# Reading an antibody interface with methionine–tRNA ligase

Target, methionine–tRNA ligase (possibly a single domain of it): MADPISYDDFAKIELRIAKVLEARPHPNADKLLLLQVDVGDQQKQIVAGIKQHYAPENLIGKSIVIVNNLEPAMLRGEASNGMLLAASSGDQVVLLTPDDPTCLPGSKVK

Starting antibody Fv: VH: EVQLVESGGGLVQPGGSLRLSCAASGFTSGRQQTHWVRQAPGKGLEWVAYIFSGYFVTDYADSVKGRFTISADTSKNTAYLQMNSLRAEDTAVYYCAREVQIKIGKEYIYKFYWGQGTLVTVSS VL: DIQMTQSPSSLSASVGDRVTITCRASQDISEELAWYQQKPGKAPKLLIYSADILNSGVPSRFSGSGSGTDFTLTISSLQPEDFATYYCQQDYSLQLTFGQGTKVEIK

Predicted complex (target, then binder):
Amino acid sequence: MADPISYDDFAKIELRIAKVLEARPHPNADKLLLLQVDVGDQQKQIVAGIKQHYAPENLIGKSIVIVNNLEPAMLRGEASNGMLLAASSGDQVVLLTPDDPTCLPGSKVK
Amino acid sequence: EVQLVESGGGLVQPGGSLRLSCAASGFTSGRQQTHWVRQAPGKGLEWVAYIFSGYFVTDYADSVKGRFTISADTSKNTAYLQMNSLRAEDTAVYYCAREVQIKIGKEYIYKFYWGQGTLVTVSS
Amino acid sequence: DIQMTQSPSSLSASVGDRVTITCRASQDISEELAWYQQKPGKAPKLLIYSADILNSGVPSRFSGSGSGTDFTLTISSLQPEDFATYYCQQDYSLQLTFGQGTKVEIK
Repeated sequence: MADPISYDDFAKIELRIAKVLEARPHPNADKLLLLQVDVGDQQKQIVAGIKQHYAPENLIGKSIVIVNNLEPAMLRGEASNGMLLAASSGDQVVLLTPDDPTCLPGSKVK
Repeated sequence: EVQLVESGGGLVQPGGSLRLSCAASGFTSGRQQTHWVRQAPGKGLEWVAYIFSGYFVTDYADSVKGRFTISADTSKNTAYLQMNSLRAEDTAVYYCAREVQIKIGKEYIYKFYWGQGTLVTVSS
Repeated sequence: DIQMTQSPSSLSASVGDRVTITCRASQDISEELAWYQQKPGKAPKLLIYSADILNSGVPSRFSGSGSGTDFTLTISSLQPEDFATYYCQQDYSLQLTFGQGTKVEIK
């Protein structure tokens, strides 16, 4: 499948637990959501392609895993300062969450 | 150097299938927003589909919805267009195009790179 | 969908002429507009992106302007290699749309 990567390449990725504070439809892309997330030391917007799999109201308060140091992007007029991680399982897109609900926003993921 | 190379075009009868490939090289971004755009002989450009693979999103023009499927293999830096139930009106040169985010100073701008195209002919 | 209307659909001009092509969007697309040149049998070639940014390697006689709904491509002094079809394209939405094209022909 994919070629191996070095540990140094993996170590460049800052993975964090984030808590969803707000979720709303993207105004210009009908399959995208805008998420405001708490990463512990800051709050930031990320754009996510999970609208067809999660109702926005069911995302509030959910803990997710994000790539926190992704280069900023403007996605059809909305800023995205990170990217959530999800698994594709059959036809479903499934969010990754911490097993223990006491995991704090901003917790490092290694 | 950035390159996109389409392949898989050819002659096929109505009702048949083809699979197009769009192989990318020289791109540094991990975000893959790849589009297929087609041009019928003597006609203008028509958007067909996109895949936004980092965001689990695809979409299609109404004229191909249900018949065409776009996918990507990020390990091969390649996007695919599976075309089923082909019709005469699907005859066109098919281009892939990829949006690239470019950093200029502290700002980001976006432009599309295009492949050379691959001809699909649907004829009895 | 965002509809893009180009004008004119064709024009005849001589070498040295100033050529202006317009593109109107059905809604405000900010500056998210590109211009392409296409010659027969070739892929579209990007000229201008973000409404007014000249792509690398494109001659300075090409320029773009506009924002919102009204956009213009100008060729200040037409050259023999500029006879082609020109397209505008919005990328404000994920579903790209193109103008119908403007064919620039030798007079």

The site combines hydrophobic strand residues, including Leu32, Met74 and Leu75, with loops bearing Asn28, Lys31, Gly49 and Arg76. Antibody residues always carry the label VH or VL here, and unlabelled residues belong to the target. Numbering runs sequentially along each chain and follows no antibody scheme.

However plausible they look, the structures and binding effects below are computed, and none has been measured. Each mutant is compared with the reference, meaning the best design so far, which at first is the starting Fv.

## CDR-H2 and its neighbouring loops

VH Tyr55 rests against Leu75, while VL Ser93 makes a backbone hydrogen bond to Arg76. What happens with VH Tyr55Arg/VL Ser93Asn?

Result: The mutant is much less likely to bind, by the model, and has no reliable pose. A plausible cause is the cost of placing a charge beside a leucine, on a site that already carries positive side chains.

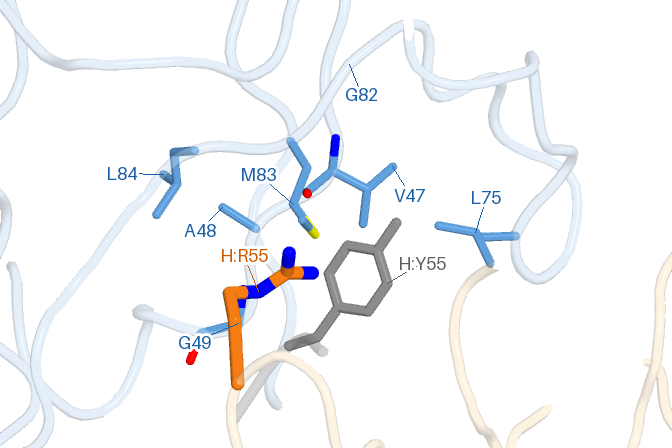
VH Tyr55Arg overlaid on the reference pose near Val47, Leu75 and Met83, with the old side chain gray, the new one orange and target residues blue. Throughout, dashed lines are the polar contacts of just the one model drawn; the text follows the consensus of the predictions, so the two can differ.

Suppose the same two residues, facing Leu75 and Arg76, become acidic. How does VH Tyr55Glu/VL Ser93Glu fare?

Result: The pair is predicted to be harmless, with no real gain, so the reference stays. VH Glu55 only grazes the target, and VL Glu93 keeps the backbone bond. Hydrogen bonds from VH Arg31 to Glu71 and from VH Gln33 to Arg76 disappear. Attraction to the site's basic residues may offset these losses.

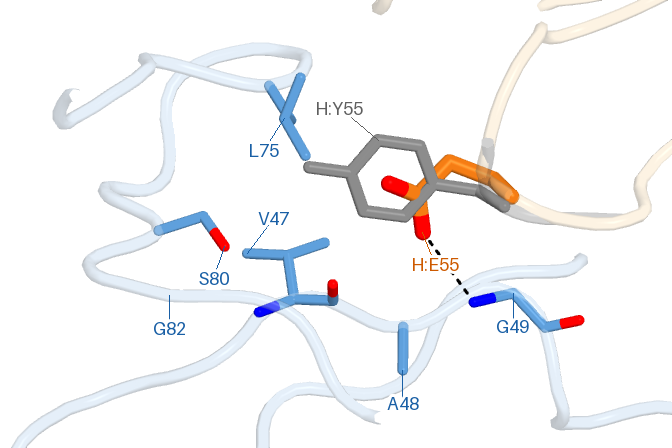
VH Tyr55Glu beside Val47, Ala48, Gly49 and Leu75.

VH Val57 nestles against Lys31, Leu32 and Gly49. VH Asp59 forms a salt bridge with Lys31 but also lies near the like-charged Asp30. What should we expect from VH Val57Gln/VH Asp59Trp?

Result: This combination is predicted to be very harmful, and the antibody cannot be placed with confidence. Tryptophan cannot form the salt bridge, and glutamine brings a polar group to a nonpolar contact. Either could be responsible.

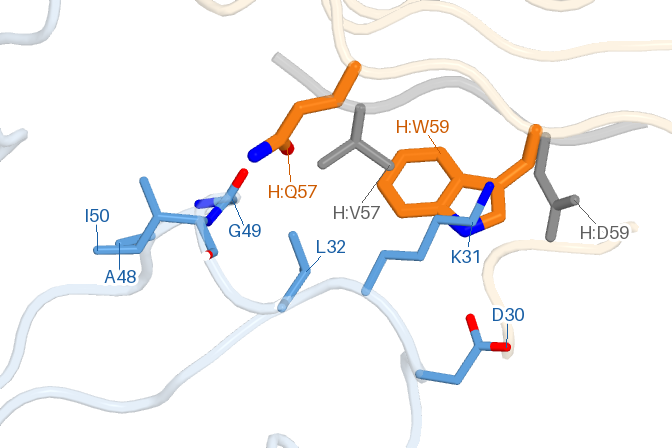
VH Val57Gln/VH Asp59Trp overlaid on the reference pose, with Asp30, Lys31, Leu32 and Gly49.

VH Tyr108, in CDR-H3, only brushes Glu71 and Pro72. What if it changes along with the tyrosine on Leu75, giving VH Tyr55Lys/VH Tyr108Met?

Result: By the model, this mutant is far less likely to bind, and its pose is uncertain. Both positive residues at VH 55 have now fared poorly where glutamate is tolerated. That suggests the sign of the charge matters, although each comes with a second mutation.

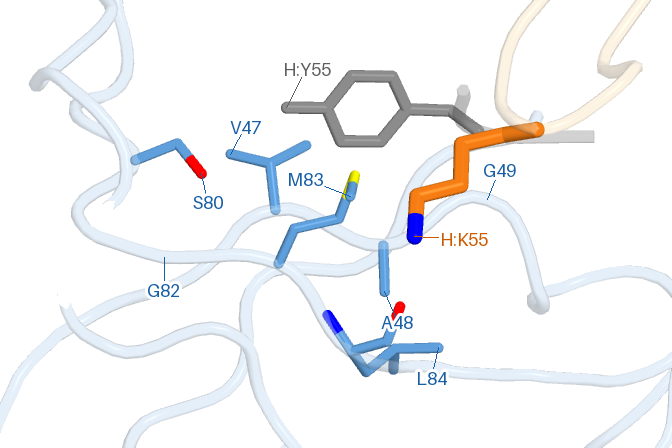
VH Tyr55Lys overlaid on the reference pose near Val47, Gly49 and Met83.

In CDR-H1, VH Arg31 lies against Leu70 and hydrogen-bonds to the Glu71 backbone. VH Val57 still touches Lys31, Leu32 and Gly49. Where does VH Arg31Phe/VH Val57Met take us?

Result: It is predicted to be harmful, with no trustworthy pose to inspect. Phenylalanine has no side-chain donor for the hydrogen bond, and methionine may be too long for valine's place.

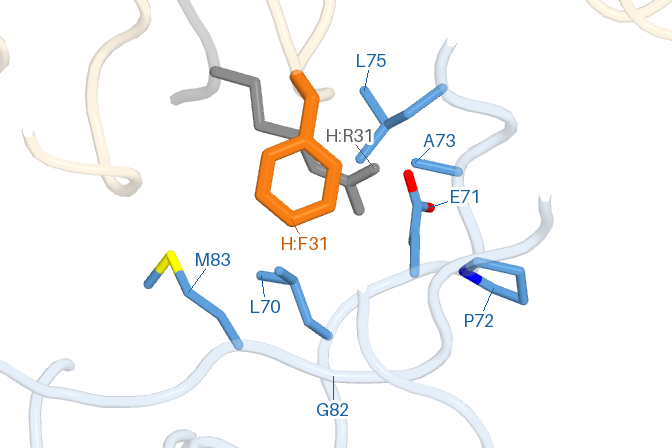
VH Arg31Phe with Leu70, Glu71, Pro72 and Ala73.

VH Phe56 contacts Ala86 and Val93, next to VH Val57 on the Leu32 patch. VH Phe56Tyr/VH Val57Thr roughly preserves both shapes and gives each a hydroxyl. What is the effect?

Result: The mutant is much less likely to bind, by the model. Its contacts cannot be read reliably, but burying hydroxyls without hydrogen-bond partners would be costly on such nonpolar surfaces.

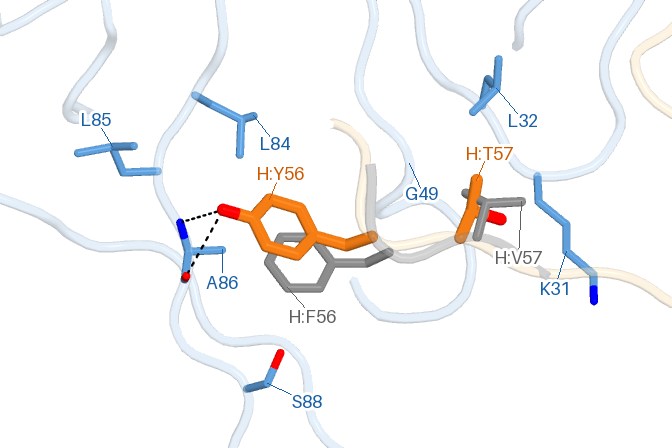
VH Phe56Tyr/VH Val57Thr among Lys31, Leu32, Gly49, Leu84 and Ala86.

## The CDR3 loops around Asn28, Met74 and Arg76

VH Glu99 makes a salt bridge with Arg76, and VL Tyr92 both leans on Asn28 and hydrogen-bonds to it. What follows from VH Glu99Lys/VL Tyr92Val?

Result: The mutations are predicted to be strongly harmful, and no dependable pose emerges. Reversing the charge opposite Arg76 is the likeliest cause, though the smaller valine may contribute.

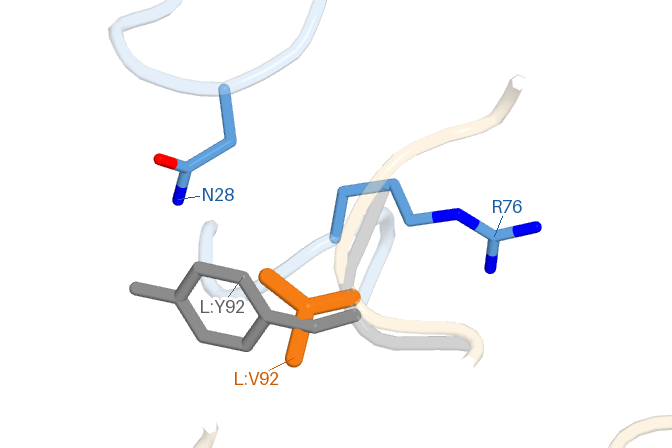
VL Tyr92Val overlaid on the reference pose beside Asn28 and Arg76.

Take VL Tyr92 on Asn28 again, this time with VH Tyr108, which skims Glu71 and Pro72. How does VH Tyr108Trp/VL Tyr92Leu compare?

Result: It is more likely to bind, by the model, and becomes the reference. VH Trp108 reaches Met74, while VL Leu92 stays against Asn28 without the hydrogen bond. VL Ser93 loses its bond to Arg76, and VL Leu94 its contact with Leu32. A broad ring against methionine may outweigh these losses, but neither mutation is tested alone.

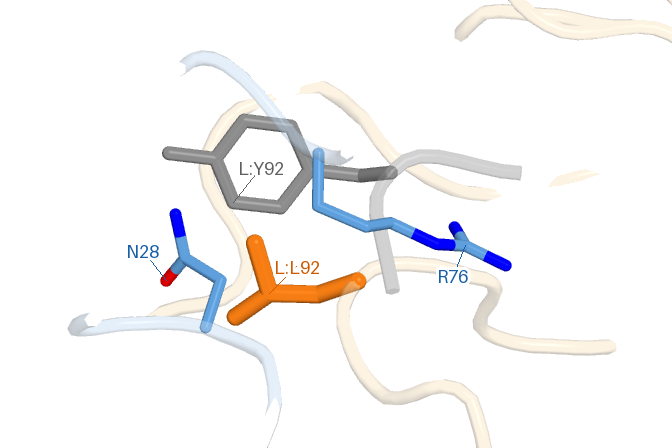
VL Tyr92Leu beside Asn28 and Arg76.

## CDR-H2 at the Leu32 and Gly49 patch

In this reference, VH Tyr55 sits on Leu75 and Met83, and VL Ser93 scarcely reaches Asn28 and Arg76. What does VH Tyr55Leu/VL Ser93Thr do?

Result: The mutant is about as likely to bind, by the model, and is not carried forward. VH Leu55 meets Leu32, while VL Thr93 touches Asn28 and restores the backbone bond to Arg76. VH Arg31 loses its bond to Glu71, so gains and losses may cancel.

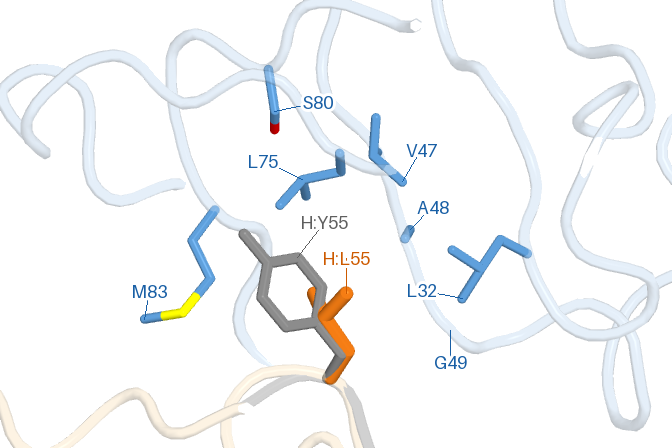
VH Tyr55Leu with Leu32, Gly49, Leu75 and Met83.

VH Val57 now contacts Lys31 and Gly49, and VL Leu92 contacts Asn28. What if both turn polar, as VH Val57Gln/VL Leu92Ser?

Result: The change is predicted to be very harmful, leaving the pose unresolved. Glutamine or threonine at VH 57 has accompanied a large setback each time, which suggests this position needs a nonpolar side chain.

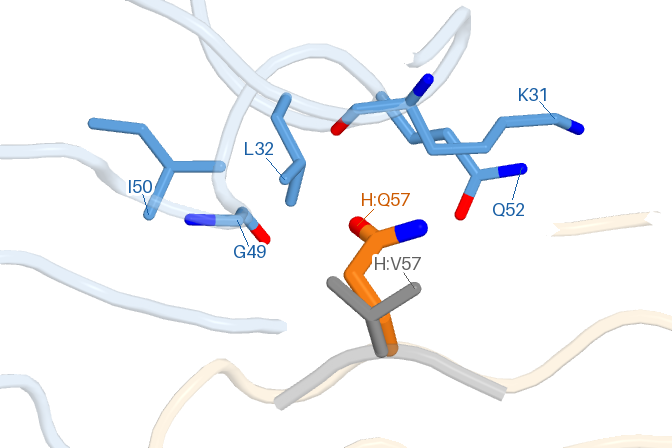
VH Val57Gln near Lys31, Leu32 and Gly49.

VH Val57Ile/VL Ser93Thr adds one carbon to the valine on Lys31 and Gly49, and one to the serine at the edge of Asn28 and Arg76. Which way does it go?

Result: The pair is predicted to be helpful and gives the new reference. VH Ile57 settles on Leu32, and VL Thr93 makes the backbone bond to Arg76. VH Tyr55 gains a backbone-to-backbone hydrogen bond with Gly49, and VH Arg31 moves from Leu70 to Glu71 and Ala73. Hydrogen bonds from VH Gln33 to Arg76 and from VH Tyr110 to Met74 are lost. Isoleucine may seat the loop better, although threonine could share the credit.

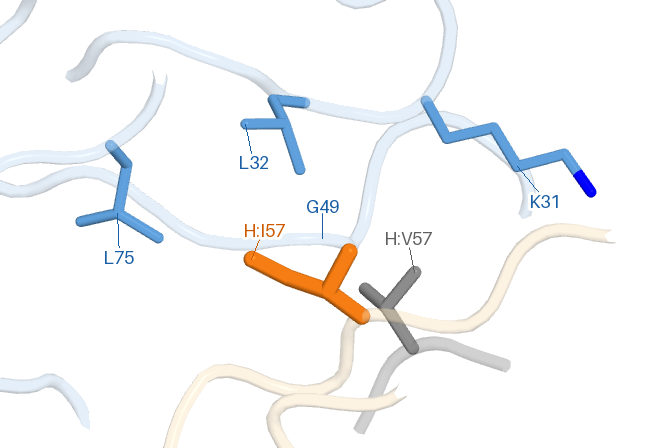
VH Val57Ile with Lys31, Leu32, Gly49 and Leu75.

With VH Ile57 on Leu32 and VH Trp108 spread over Pro72, Ala73 and Met74, how does the chemically conservative VH Ile57Leu/VH Trp108Phe behave?

Result: By the model, it is far less likely to bind. VH Leu57 touches Lys31, Leu32 and Gly49, while VH Phe108 keeps only Met74. The bond between VH Tyr55 and Gly49 disappears, VH Gln33 regains Arg76, and VH Arg31 returns to Leu70. Altered branching or the smaller ring may spoil the fit, but the contacts do not fully explain so large a drop.

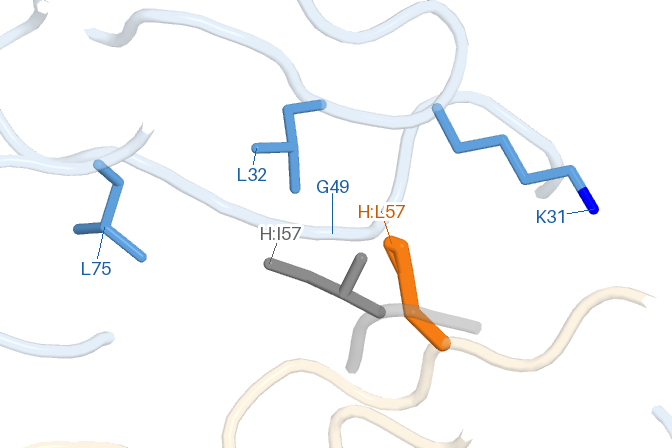
VH Ile57Leu with Lys31, Leu32, Gly49 and Leu75.

## The stretch from Met74 to Arg76

In CDR-H3, VH Gln101 lies against Met74, and VH Tyr110 now has no lasting target contact. What comes of VH Gln101Asn/VH Tyr110Leu?

Result: This mutant is more likely to bind, by the model, and takes over as the reference. VH Asn101 keeps the Met74 contact and adds a hydrogen bond to its backbone, while VH Leu110 rests on Arg76. VH Tyr55 loses Leu75, and VH Trp108 loses Pro72. The shorter side chains may fit this stretch more closely.

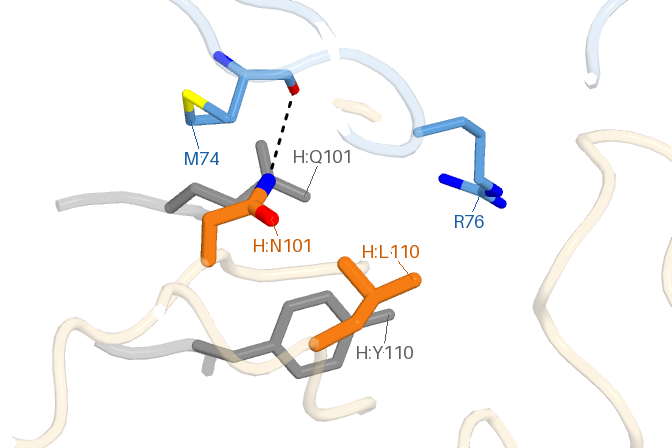
VH Gln101Asn/VH Tyr110Leu beside Met74 and Arg76.

VH Gln33 makes only glancing contact with Met74 and Leu75, and VH Glu99 still pairs with Arg76. What happens when both become aromatic, in VH Gln33Trp/VH Glu99Tyr?

Result: They are predicted to be very harmful together, and no convincing pose is found. Both mutants that remove VH Glu99 fall far behind, pointing to its salt bridge, though crowding by the rings could also matter here.

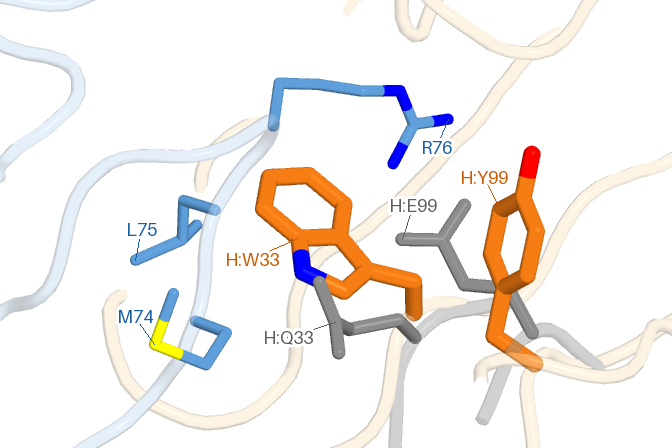
VH Gln33Trp/VH Glu99Tyr overlaid on the reference pose, with Met74, Leu75 and Arg76.

VL Asn55, in CDR-L2, makes no consistent contact, whereas VL Leu94 touches Ala29, Leu32 and Arg76. What about VL Asn55Asp/VL Leu94Phe?

Result: Predicted to be helpful as a pair, both mutations join the reference. VL Phe94 keeps leucine's partners and adds Leu75, which VH Tyr55 also regains. VL Asp55 still has no stable contact, so fuller hydrophobic packing is the likelier explanation, although a longer-range charge effect is possible.

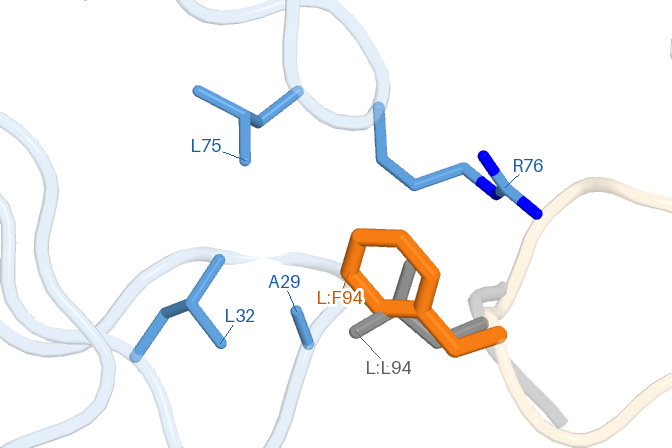
VL Leu94Phe among Ala29, Leu32, Leu75 and Arg76.

VH Tyr55 now bonds to the Gly49 backbone and covers Ala73, Leu75, Ser80 and Met83. VL Phe94 spans Ala29, Leu32, Leu75 and Arg76. How does VH Tyr55Phe/VL Phe94Gln fare?

Result: It is much less likely to bind, by the model, and the pose shifts. VH Phe55 contacts Val47, Ala48 and Leu75 without the Gly49 bond. VL Gln94 hydrogen-bonds to the Asp30 backbone but gives up both leucines, and VH Arg31 loses its bonds to Glu71 and Pro72. New contacts elsewhere apparently cannot make up for the disturbed hydrophobic cluster.

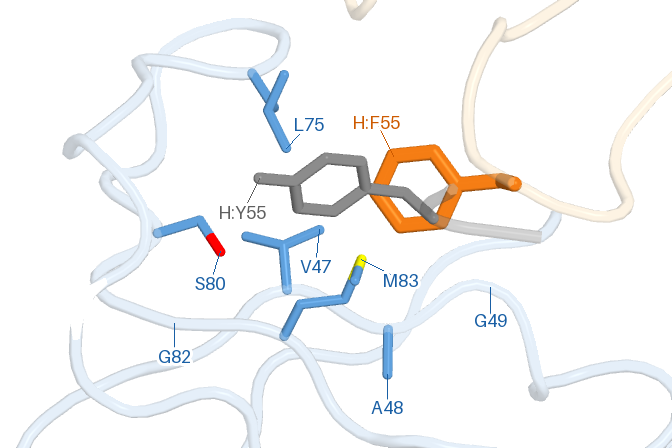
VH Tyr55Phe with Val47, Ala48, Gly49 and Leu75.

## The whole interface

The best design carries VH Val57Ile/VH Gln101Asn/VH Tyr108Trp/VH Tyr110Leu and VL Asn55Asp/VL Tyr92Leu/VL Ser93Thr/VL Leu94Phe. By the model, it is far more likely to bind than the starting Fv, and its interface is predicted with confidence.

Final sequence: VH: EVQLVESGGGLVQPGGSLRLSCAASGFTSGRQQTHWVRQAPGKGLEWVAYIFSGYFITDYADSVKGRFTISADTSKNTAYLQMNSLRAEDTAVYYCAREVNIKIGKEWILKFYWGQGTLVTVSS VL: DIQMTQSPSSLSASVGDRVTITCRASQDISEELAWYQQKPGKAPKLLIYSADILDSGVPSRFSGSGSGTDFTLTISSLQPEDFATYYCQQDLTFQLTFGQGTKVEIK

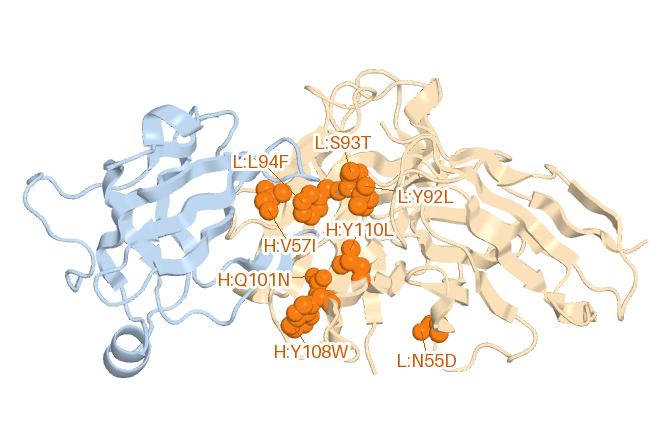
The final complex, with the target pale blue, the antibody pale orange and side chains that differ from the start as orange spheres.

What, then, does this target want? Every mutant changes a pair of residues, so preferences at single positions remain inferences. The predictions favor nonpolar cover over Leu32, Leu75 and the adjoining strands: aromatic rings at VH 52, VH 56 and VL 94, tyrosine at VH 55, and a beta-branched hydrophobic residue, preferably isoleucine, at VH 57.

Around that core, they favor acidic partners for the target's basic residues, with VH Glu99 facing Arg76 and VH Asp59 facing Lys31. Arg76 also takes backbone bonds from VL Asp91 and VL Thr93 and lies against VH Leu110. Met74 is suited by a short amide at VH 101 and a broad ring at VH 108, while VH Arg31 bonds to the backbone of Glu71 and Pro72, and VL Leu92 covers Asn28.

The predictions argue against positive charge at VH 55, polar groups at VH 56, VH 57 or VL 94, and the loss of either salt bridge. They also counsel care with conservative swaps, since side chains of similar chemistry can differ enough in shape to change the fit.